Student: What is the target?

Tutor: It is a 3-hydroxyacyl-ACP dehydratase from Desulfuromonadales, possibly one domain of the enzyme.

Student: The target sequence is: MLNEFKLPMAAEGLIPHRLPMRQIDRLVEYHEGEEATVEAVIDAANPLLDGDGQLSEVALVEMLAQAFAAVQGYADRLAGKPVGQGFLVGISKVVMEGTAHVGDCLSIRIRPIAAVERFVVVEGEVFLGQQPLAAGKLKLWIPQGEVTPEKA

The starting minibinder, 89 residues long, is: SKKEKKIFKGFVKVMKEALKAEKKDLTKKERKKVNKKLIKKSEKLVKKLGDPEVKKALEAMRKEAEKEPPDSDDIWFPGLSGIFPEAFQ

This is the structural model for those sequences.
Amino acid sequence: MLNEFKLPMAAEGLIPHRLPMRQIDRLVEYHEGEEATVEAVIDAANPLLDGDGQLSEVALVEMLAQAFAAVQGYADRLAGKPVGQGFLVGISKVVMEGTAHVGDCLSIRIRPIAAVERFVVVEGEVFLGQQPLAAGKLKLWIPQGEVTPEKA
Amino acid sequence: SKKEKKIFKGFVKVMKEALKAEKKDLTKKERKKVNKKLIKKSEKLVKKLGDPEVKKALEAMRKEAEKEPPDSDDIWFPGLSGIFPEAFQ
Repeated sequence: MLNEFKLPMAAEGLIPHRLPMRQIDRLVEYHEGEEATVEAVIDAANPLLDGDGQLSEVALVEMLAQAFAAVQGYADRLAGKPVGQGFLVGISKVVMEGTAHVGDCLSIRIRPIAAVERFVVVEGEVFLGQQPLAAGKLKLWIPQGEVTPEKA
Repeated sequence: SKKEKKIFKGFVKVMKEALKAEKKDLTKKERKKVNKKLIKKSEKLVKKLGDPEVKKALEAMRKEAEKEPPDSDDIWFPGLSGIFPEAFQ
């Protein structure tokens, strides 16, 4: 708990995703059942880049999903459980307010808002500095694990 | 592999279609029609992928989703995160 789980923590140990598919770099803040913060630097090898080095809007949504996967992975490791696999299965109330490019460092804020059986609904935002880029609600399916948000 | 890259691009296309649909003011009927279309496209891609664990997980998800018919605003589709965690190595 103390030394092995100090934040910030690299996403490689928290989610099964690997480069080039992994969209996030580290979990920075964690408050059980509440908001968490994840960081991502946009790499030139990212398969979700469009022309001109602009990150696709698909990647912004994927970042939200992977950010919650990192939160779940962190909670799993704190509980002594293996990191599991999850699926993004729905989106709603998505707002796109800006764009990101290769080299940008993004901040992702994510929070669970509901859990029913193996479904979790999360809400989050992606920022570049103070500039909001995207926000939305995501529905995730976690086939193997117990959902750990205390608020649910 | 070349086959996996083609299927990956198919899933990216599905996600782009889902985002386009989410940006529109769809009626409930239009949303159900889009969801049915996206799910059907995604099922074909999952079948081509041939990964029995992905297929099993999505079948289980669909059975649970039947218990809660969506009156929600959601655009439903199987996403990228769980399908290609280690792709393109």

Where does it sit?

Tutor: Binder helices 1 and 3 and a long terminal loop meet the target's strands around F87 to I91 and W141, its helix around V58, and nearby loops. All structures and shifts in binding here come from computation, not experiment. Each design is compared with the baseline, the best so far.

Student: What does F to E at position 77 do in the binder's loop?

Tutor: The predicted effect is negative. F77 rests against the target's L88 and I91 and forms a backbone hydrogen bond with its V89. Glutamate only grazes V89, and its charge probably suits this nonpolar patch poorly.

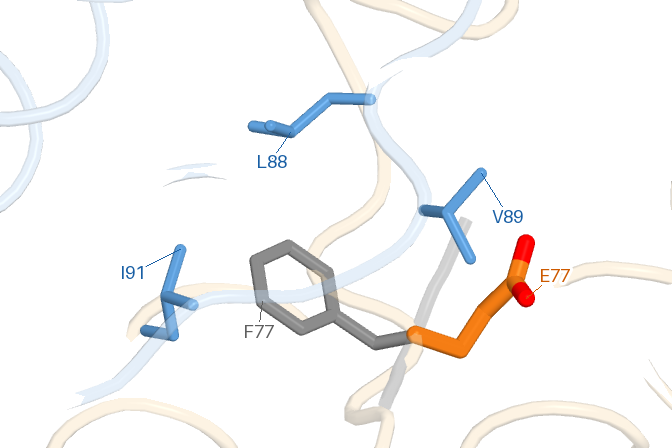
F to E at position 77 near target L88, V89 and I91, with the old side chain gray, the new orange and target residues blue. These views use one predicted model apiece and draw its polar contacts as dashes; only those that persist from model to model count as bonds in the text.

Student: And E to D at position 64, in helix 3?

Tutor: It ranks about level. The shorter acid keeps the salt bridge to the target's R118 and contact with its F119 and W141. It adds a hydrogen bond to W141, with no evident benefit.

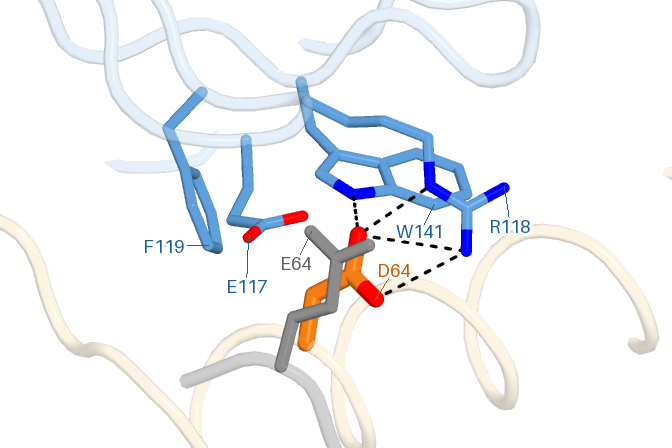
E to D at position 64, with target E117, R118, F119 and W141.

Student: What about E to L at position 53, in the same helix?

Tutor: That is predicted to boost binding. Glutamate has no stable contact, while leucine lies against the target's F87 and P143, plausibly covering nonpolar surface. This design becomes the baseline.

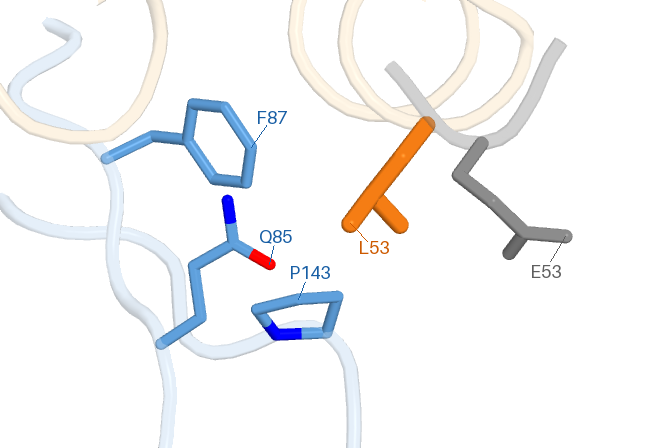
E to L at position 53, with target Q85, F87 and P143.

Student: Suppose we combine L to S at position 19, in helix 1, with L to F at position 53?

Tutor: That is a large predicted loss. Serine trades leucine's packing against the target's E57, V58, V61 and M96 for a hydrogen bond to E57. F53 keeps the target's F87 but exchanges P143 for Q85 and P149. Lost helix packing is a likely cause, though neither change is isolated.

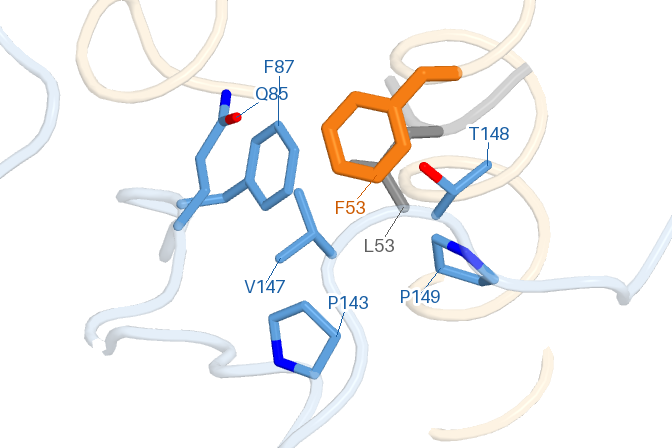
L to F at position 53, with target Q85, F87, P143 and P149.

Student: How does M to F at position 15, in helix 1, fare?

Tutor: The predicted effect is neutral. Methionine touches the target's V58, and the ring also reaches V61 and L88. Binder F77 loses L88, however, so the contact may simply change hands.

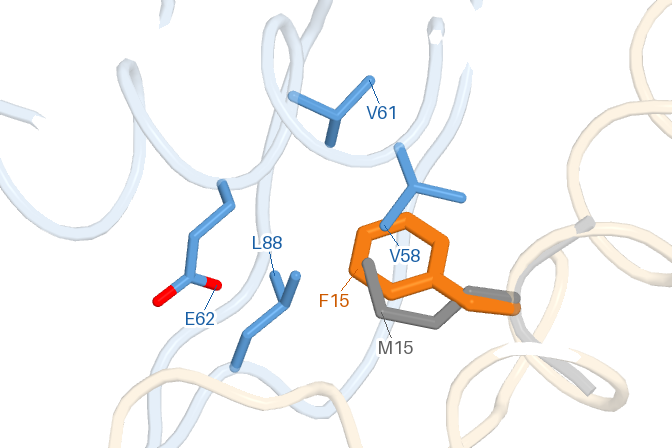
M to F at position 15, with target V58, V61 and L88.

Student: And W to Y at position 76, in the loop?

Tutor: It comes out about even in the prediction. Tryptophan leans on the target's V89 and K139, whereas tyrosine hydrogen-bonds to K139. Either aromatic seems acceptable.

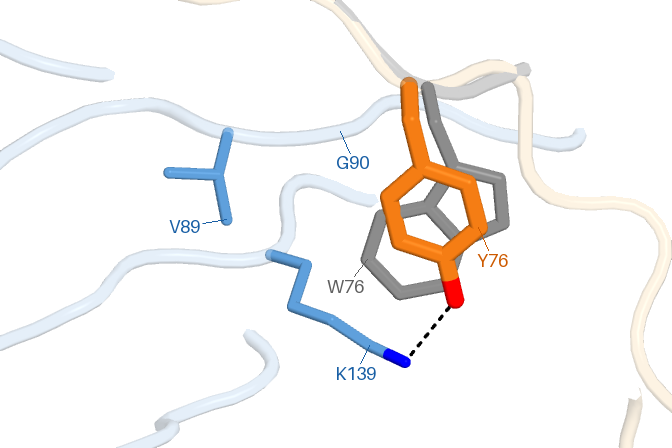
W to Y at position 76, with target V89 and K139.

Student: What of E to Q at position 22, in helix 1, plus V to Y at position 54, in helix 3?

Tutor: The ranking hardly moves. Glutamine retains glutamate's hydrogen bonds to the target backbone at K93 and V94, suggesting the charge is dispensable. Tyrosine, like valine, touches the target's F87.

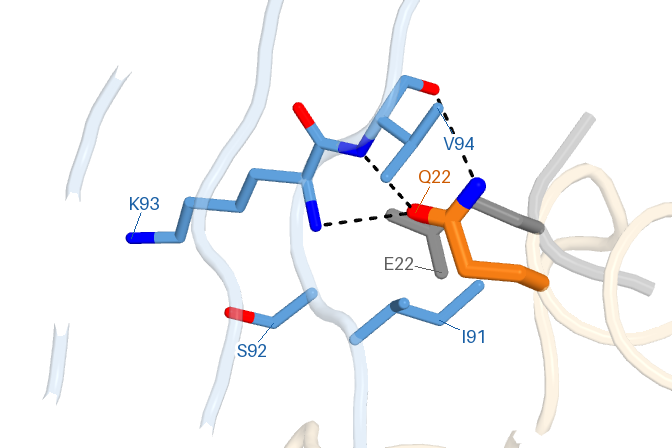
E to Q at position 22, with target I91, S92, K93 and V94.

Student: In the loop, what about F to L at position 77 with S to R at position 81?

Tutor: The pair ranks much lower. Leucine keeps most of phenylalanine's contacts, except the target's G90. Arginine rests against the target's H17 but loses position 81's hydrogen bonds to H17 and E62, and nearby loop contacts vanish. It may be too bulky, though either change could contribute.

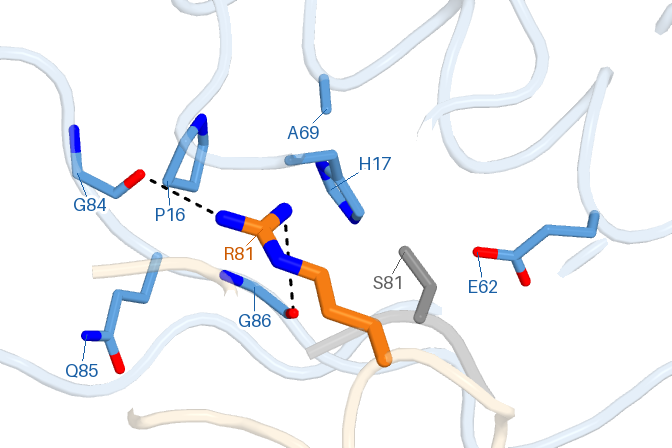
S to R at position 81, with target H17, E62 and Q85.

Student: And D to E at position 74, also in the loop?

Tutor: It is predicted to diminish binding. Both acids form a salt bridge with the target's K139, but glutamate lacks the hydrogen bond to S92, and binder W76 loses K139. The extra length may fit awkwardly.

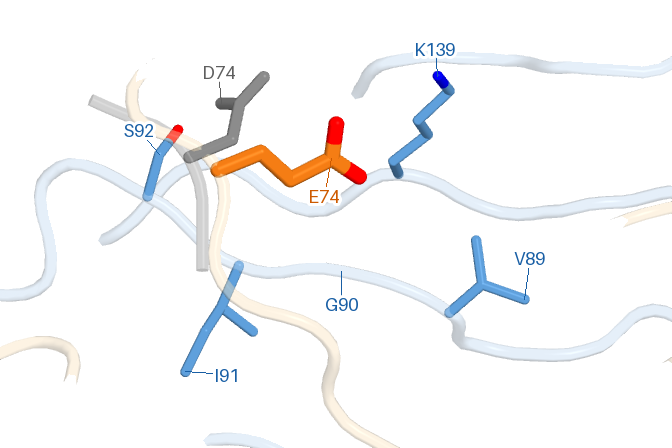
D to E at position 74, with target S92 and K139.

Student: What about D to T at position 74 with P to F at position 78, further along the loop?

Tutor: Together they give a predicted gain and become the baseline. Threonine also lacks the bond to the target's S92, but hydrogen-bonds to K139, whose salt bridge passes to binder D71. Proline only skims the target's L88, whereas phenylalanine settles against F87 and V89. That nonpolar packing may help, but neither change can be credited alone.

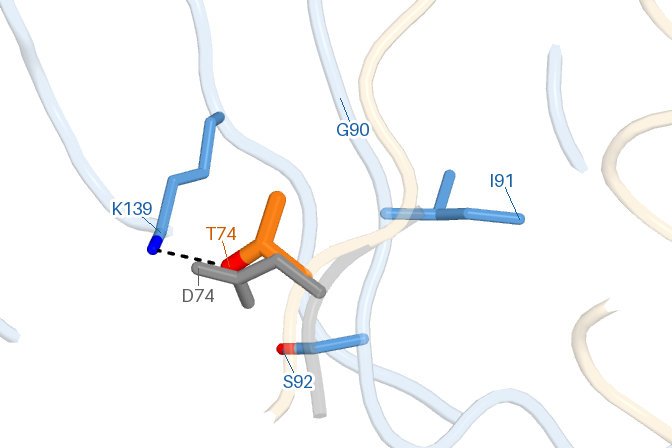
D to T at position 74, with target S92 and K139.

Student: How about M to F at position 15 with I to Q at position 83, in the loop?

Tutor: The pair ranks much the same. F15 adds the target's L88 to methionine's V58 and V61. Isoleucine has no lasting contact in this baseline, and glutamine merely brushes the target's F87.

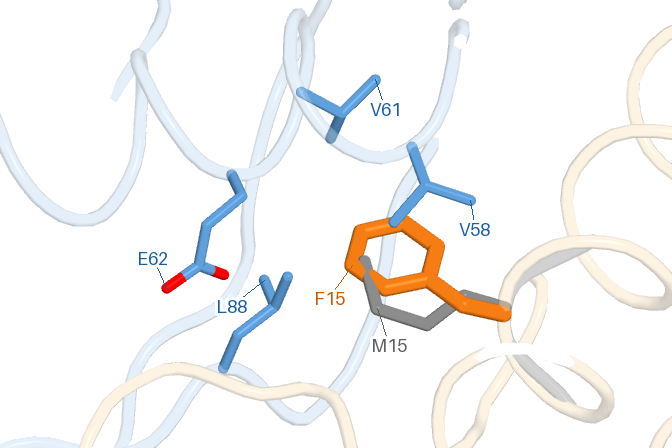
M to F at position 15, with target V58, V61 and L88.

Student: And F to H at position 78 with S to G at position 81?

Tutor: They come out far behind in the prediction. The more polar histidine gives up the target's F87 and V89, just grazing L88. Glycine bonds to the target's H17 and E62 through its backbone, but lacks serine's hydroxyl and may loosen the loop. Either loss could matter.

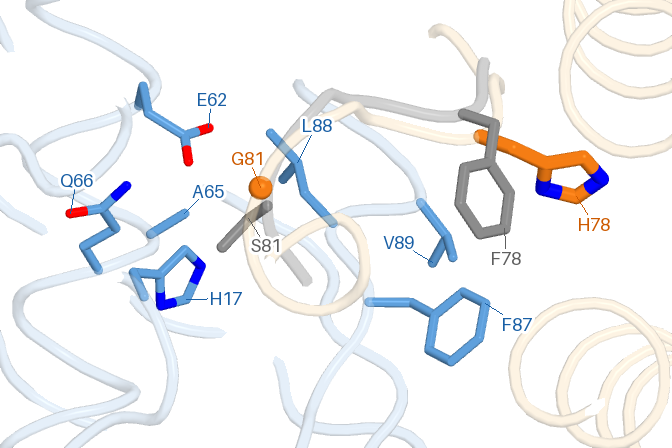
F to H at position 78 and S to G at position 81, with target H17, E62, F87, L88 and V89.

Student: What does M to F at position 15 do alone on this baseline?

Tutor: Predicted binding is essentially unchanged. Again the ring gains the target's L88 while binder F77 loses it, so the gain may cancel out.

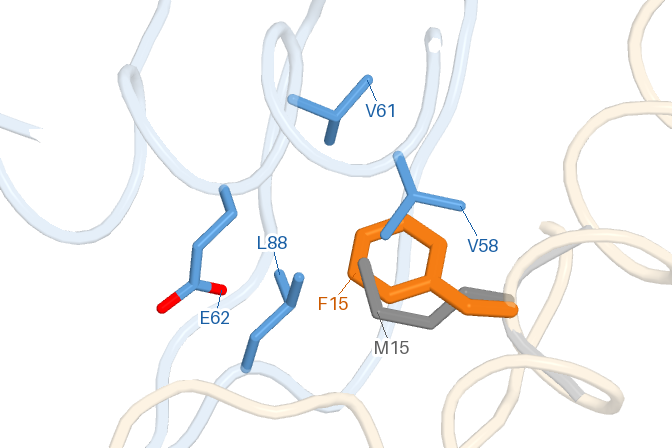
M to F at position 15, with target V58, V61 and L88.

Student: And I to Q at position 83 alone?

Tutor: It too ranks about level. Unlike isoleucine, glutamine touches the target's H17 and F87 and forms backbone-involving hydrogen bonds with H17 and L88. Binder S81, G82 and P85 each lose a hydrogen bond, perhaps offsetting this.

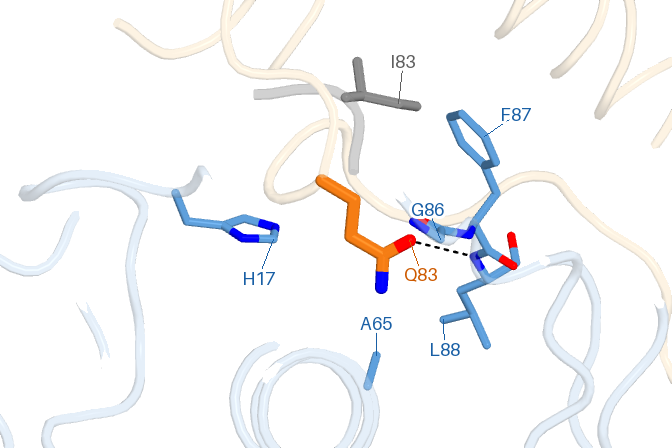
I to Q at position 83, with the old binder overlaid on the new pose beside target H17, F87 and L88.

Student: What about A to V at position 57, in helix 3, with T to Y at position 74?

Tutor: The predicted effect is negative. Valine keeps alanine's contacts with the target's F87 and W141. Tyrosine spreads over the target's I91, S92 and K139, but threonine's hydrogen bond to K139 goes, as does binder D71's salt bridge. Either larger side chain may crowd its site.

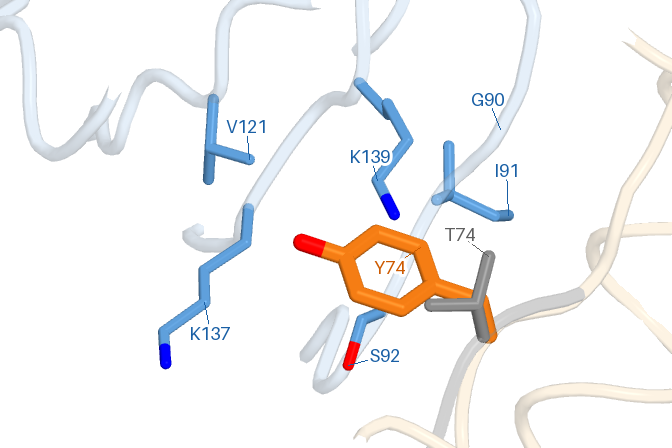
T to Y at position 74, with target I91, S92 and K139.

Student: And A to L at position 57 with F to Y at position 88, near the binder's end?

Tutor: That is predicted to diminish binding greatly. Leucine adds the target's V89, but binder V54 and F78 both lose the target's F87, suggesting crowding. Tyrosine meets the target's P16, where phenylalanine only brushes P20 and P47, and may share responsibility.

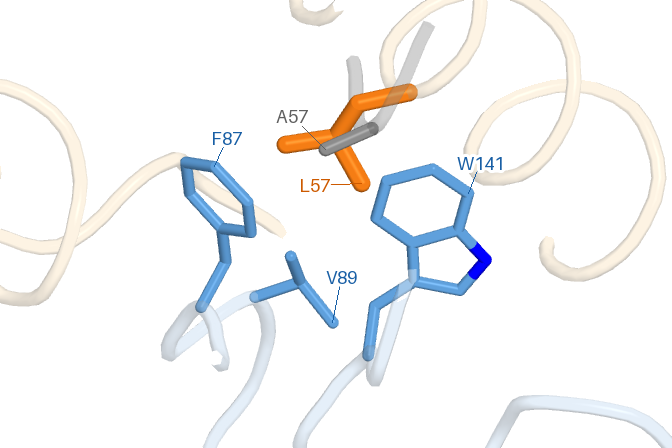
A to L at position 57, with target F87, V89 and W141.

Student: What about M to I at position 61, in helix 3, with D to Y at position 71, in the loop?

Tutor: The design ranks lower. Isoleucine keeps methionine's contact with the target's V89 and adds F119. Tyrosine forfeits the salt bridge to the target's K139 and scarcely touches it or V116. Losing that charge pair may explain the result, though isoleucine could contribute.

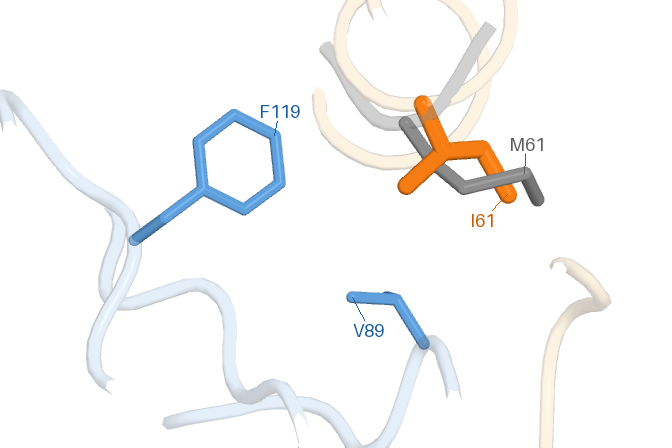
M to I at position 61, with target V89 and F119.

Student: Which design is best overall?

Tutor: The one carrying E to L at position 53, D to T at position 74 and P to F at position 78. It ranks far above the start, with a confidently predicted interface.

Its sequence is: SKKEKKIFKGFVKVMKEALKAEKKDLTKKERKKVNKKLIKKSEKLVKKLGDPLVKKALEAMRKEAEKEPPDSDTIWFFGLSGIFPEAFQ

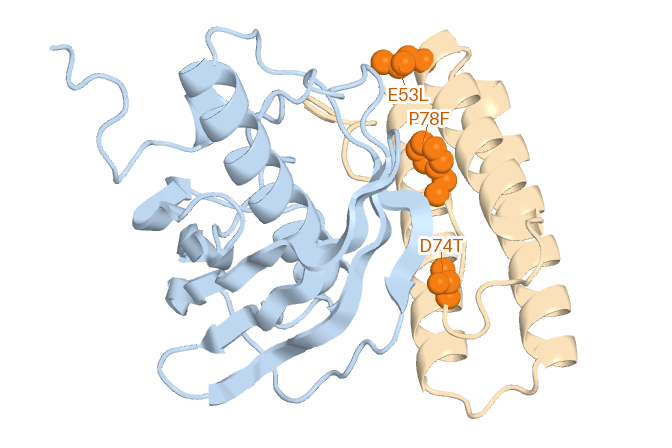
The final complex, with the target pale blue, the binder pale orange and side chains that differ from the start as orange spheres.

Student: So what does this target want from a binder?

Tutor: The predictions favor nonpolar cover for its strands: binder L53 and F78 against the target's F87, and F77 against its L88 and I91, with the loop's backbone bonded alongside. They also appear to favor binder L19 on the target helix, small residues at 57 and 74, S81 bonding to the target's H17 and E62, and an acid near its K139, although that evidence comes mostly from paired changes. Binder positions 15, 22, 54, 64, 76 and 83 tolerate the alternatives tried.

The predictions argue against glutamate at 77 or 74 and, less certainly, against bulk at 57, 74 or 81 and polar residues at 19 or 78. Added contacts bring little predicted benefit when neighbors lose theirs.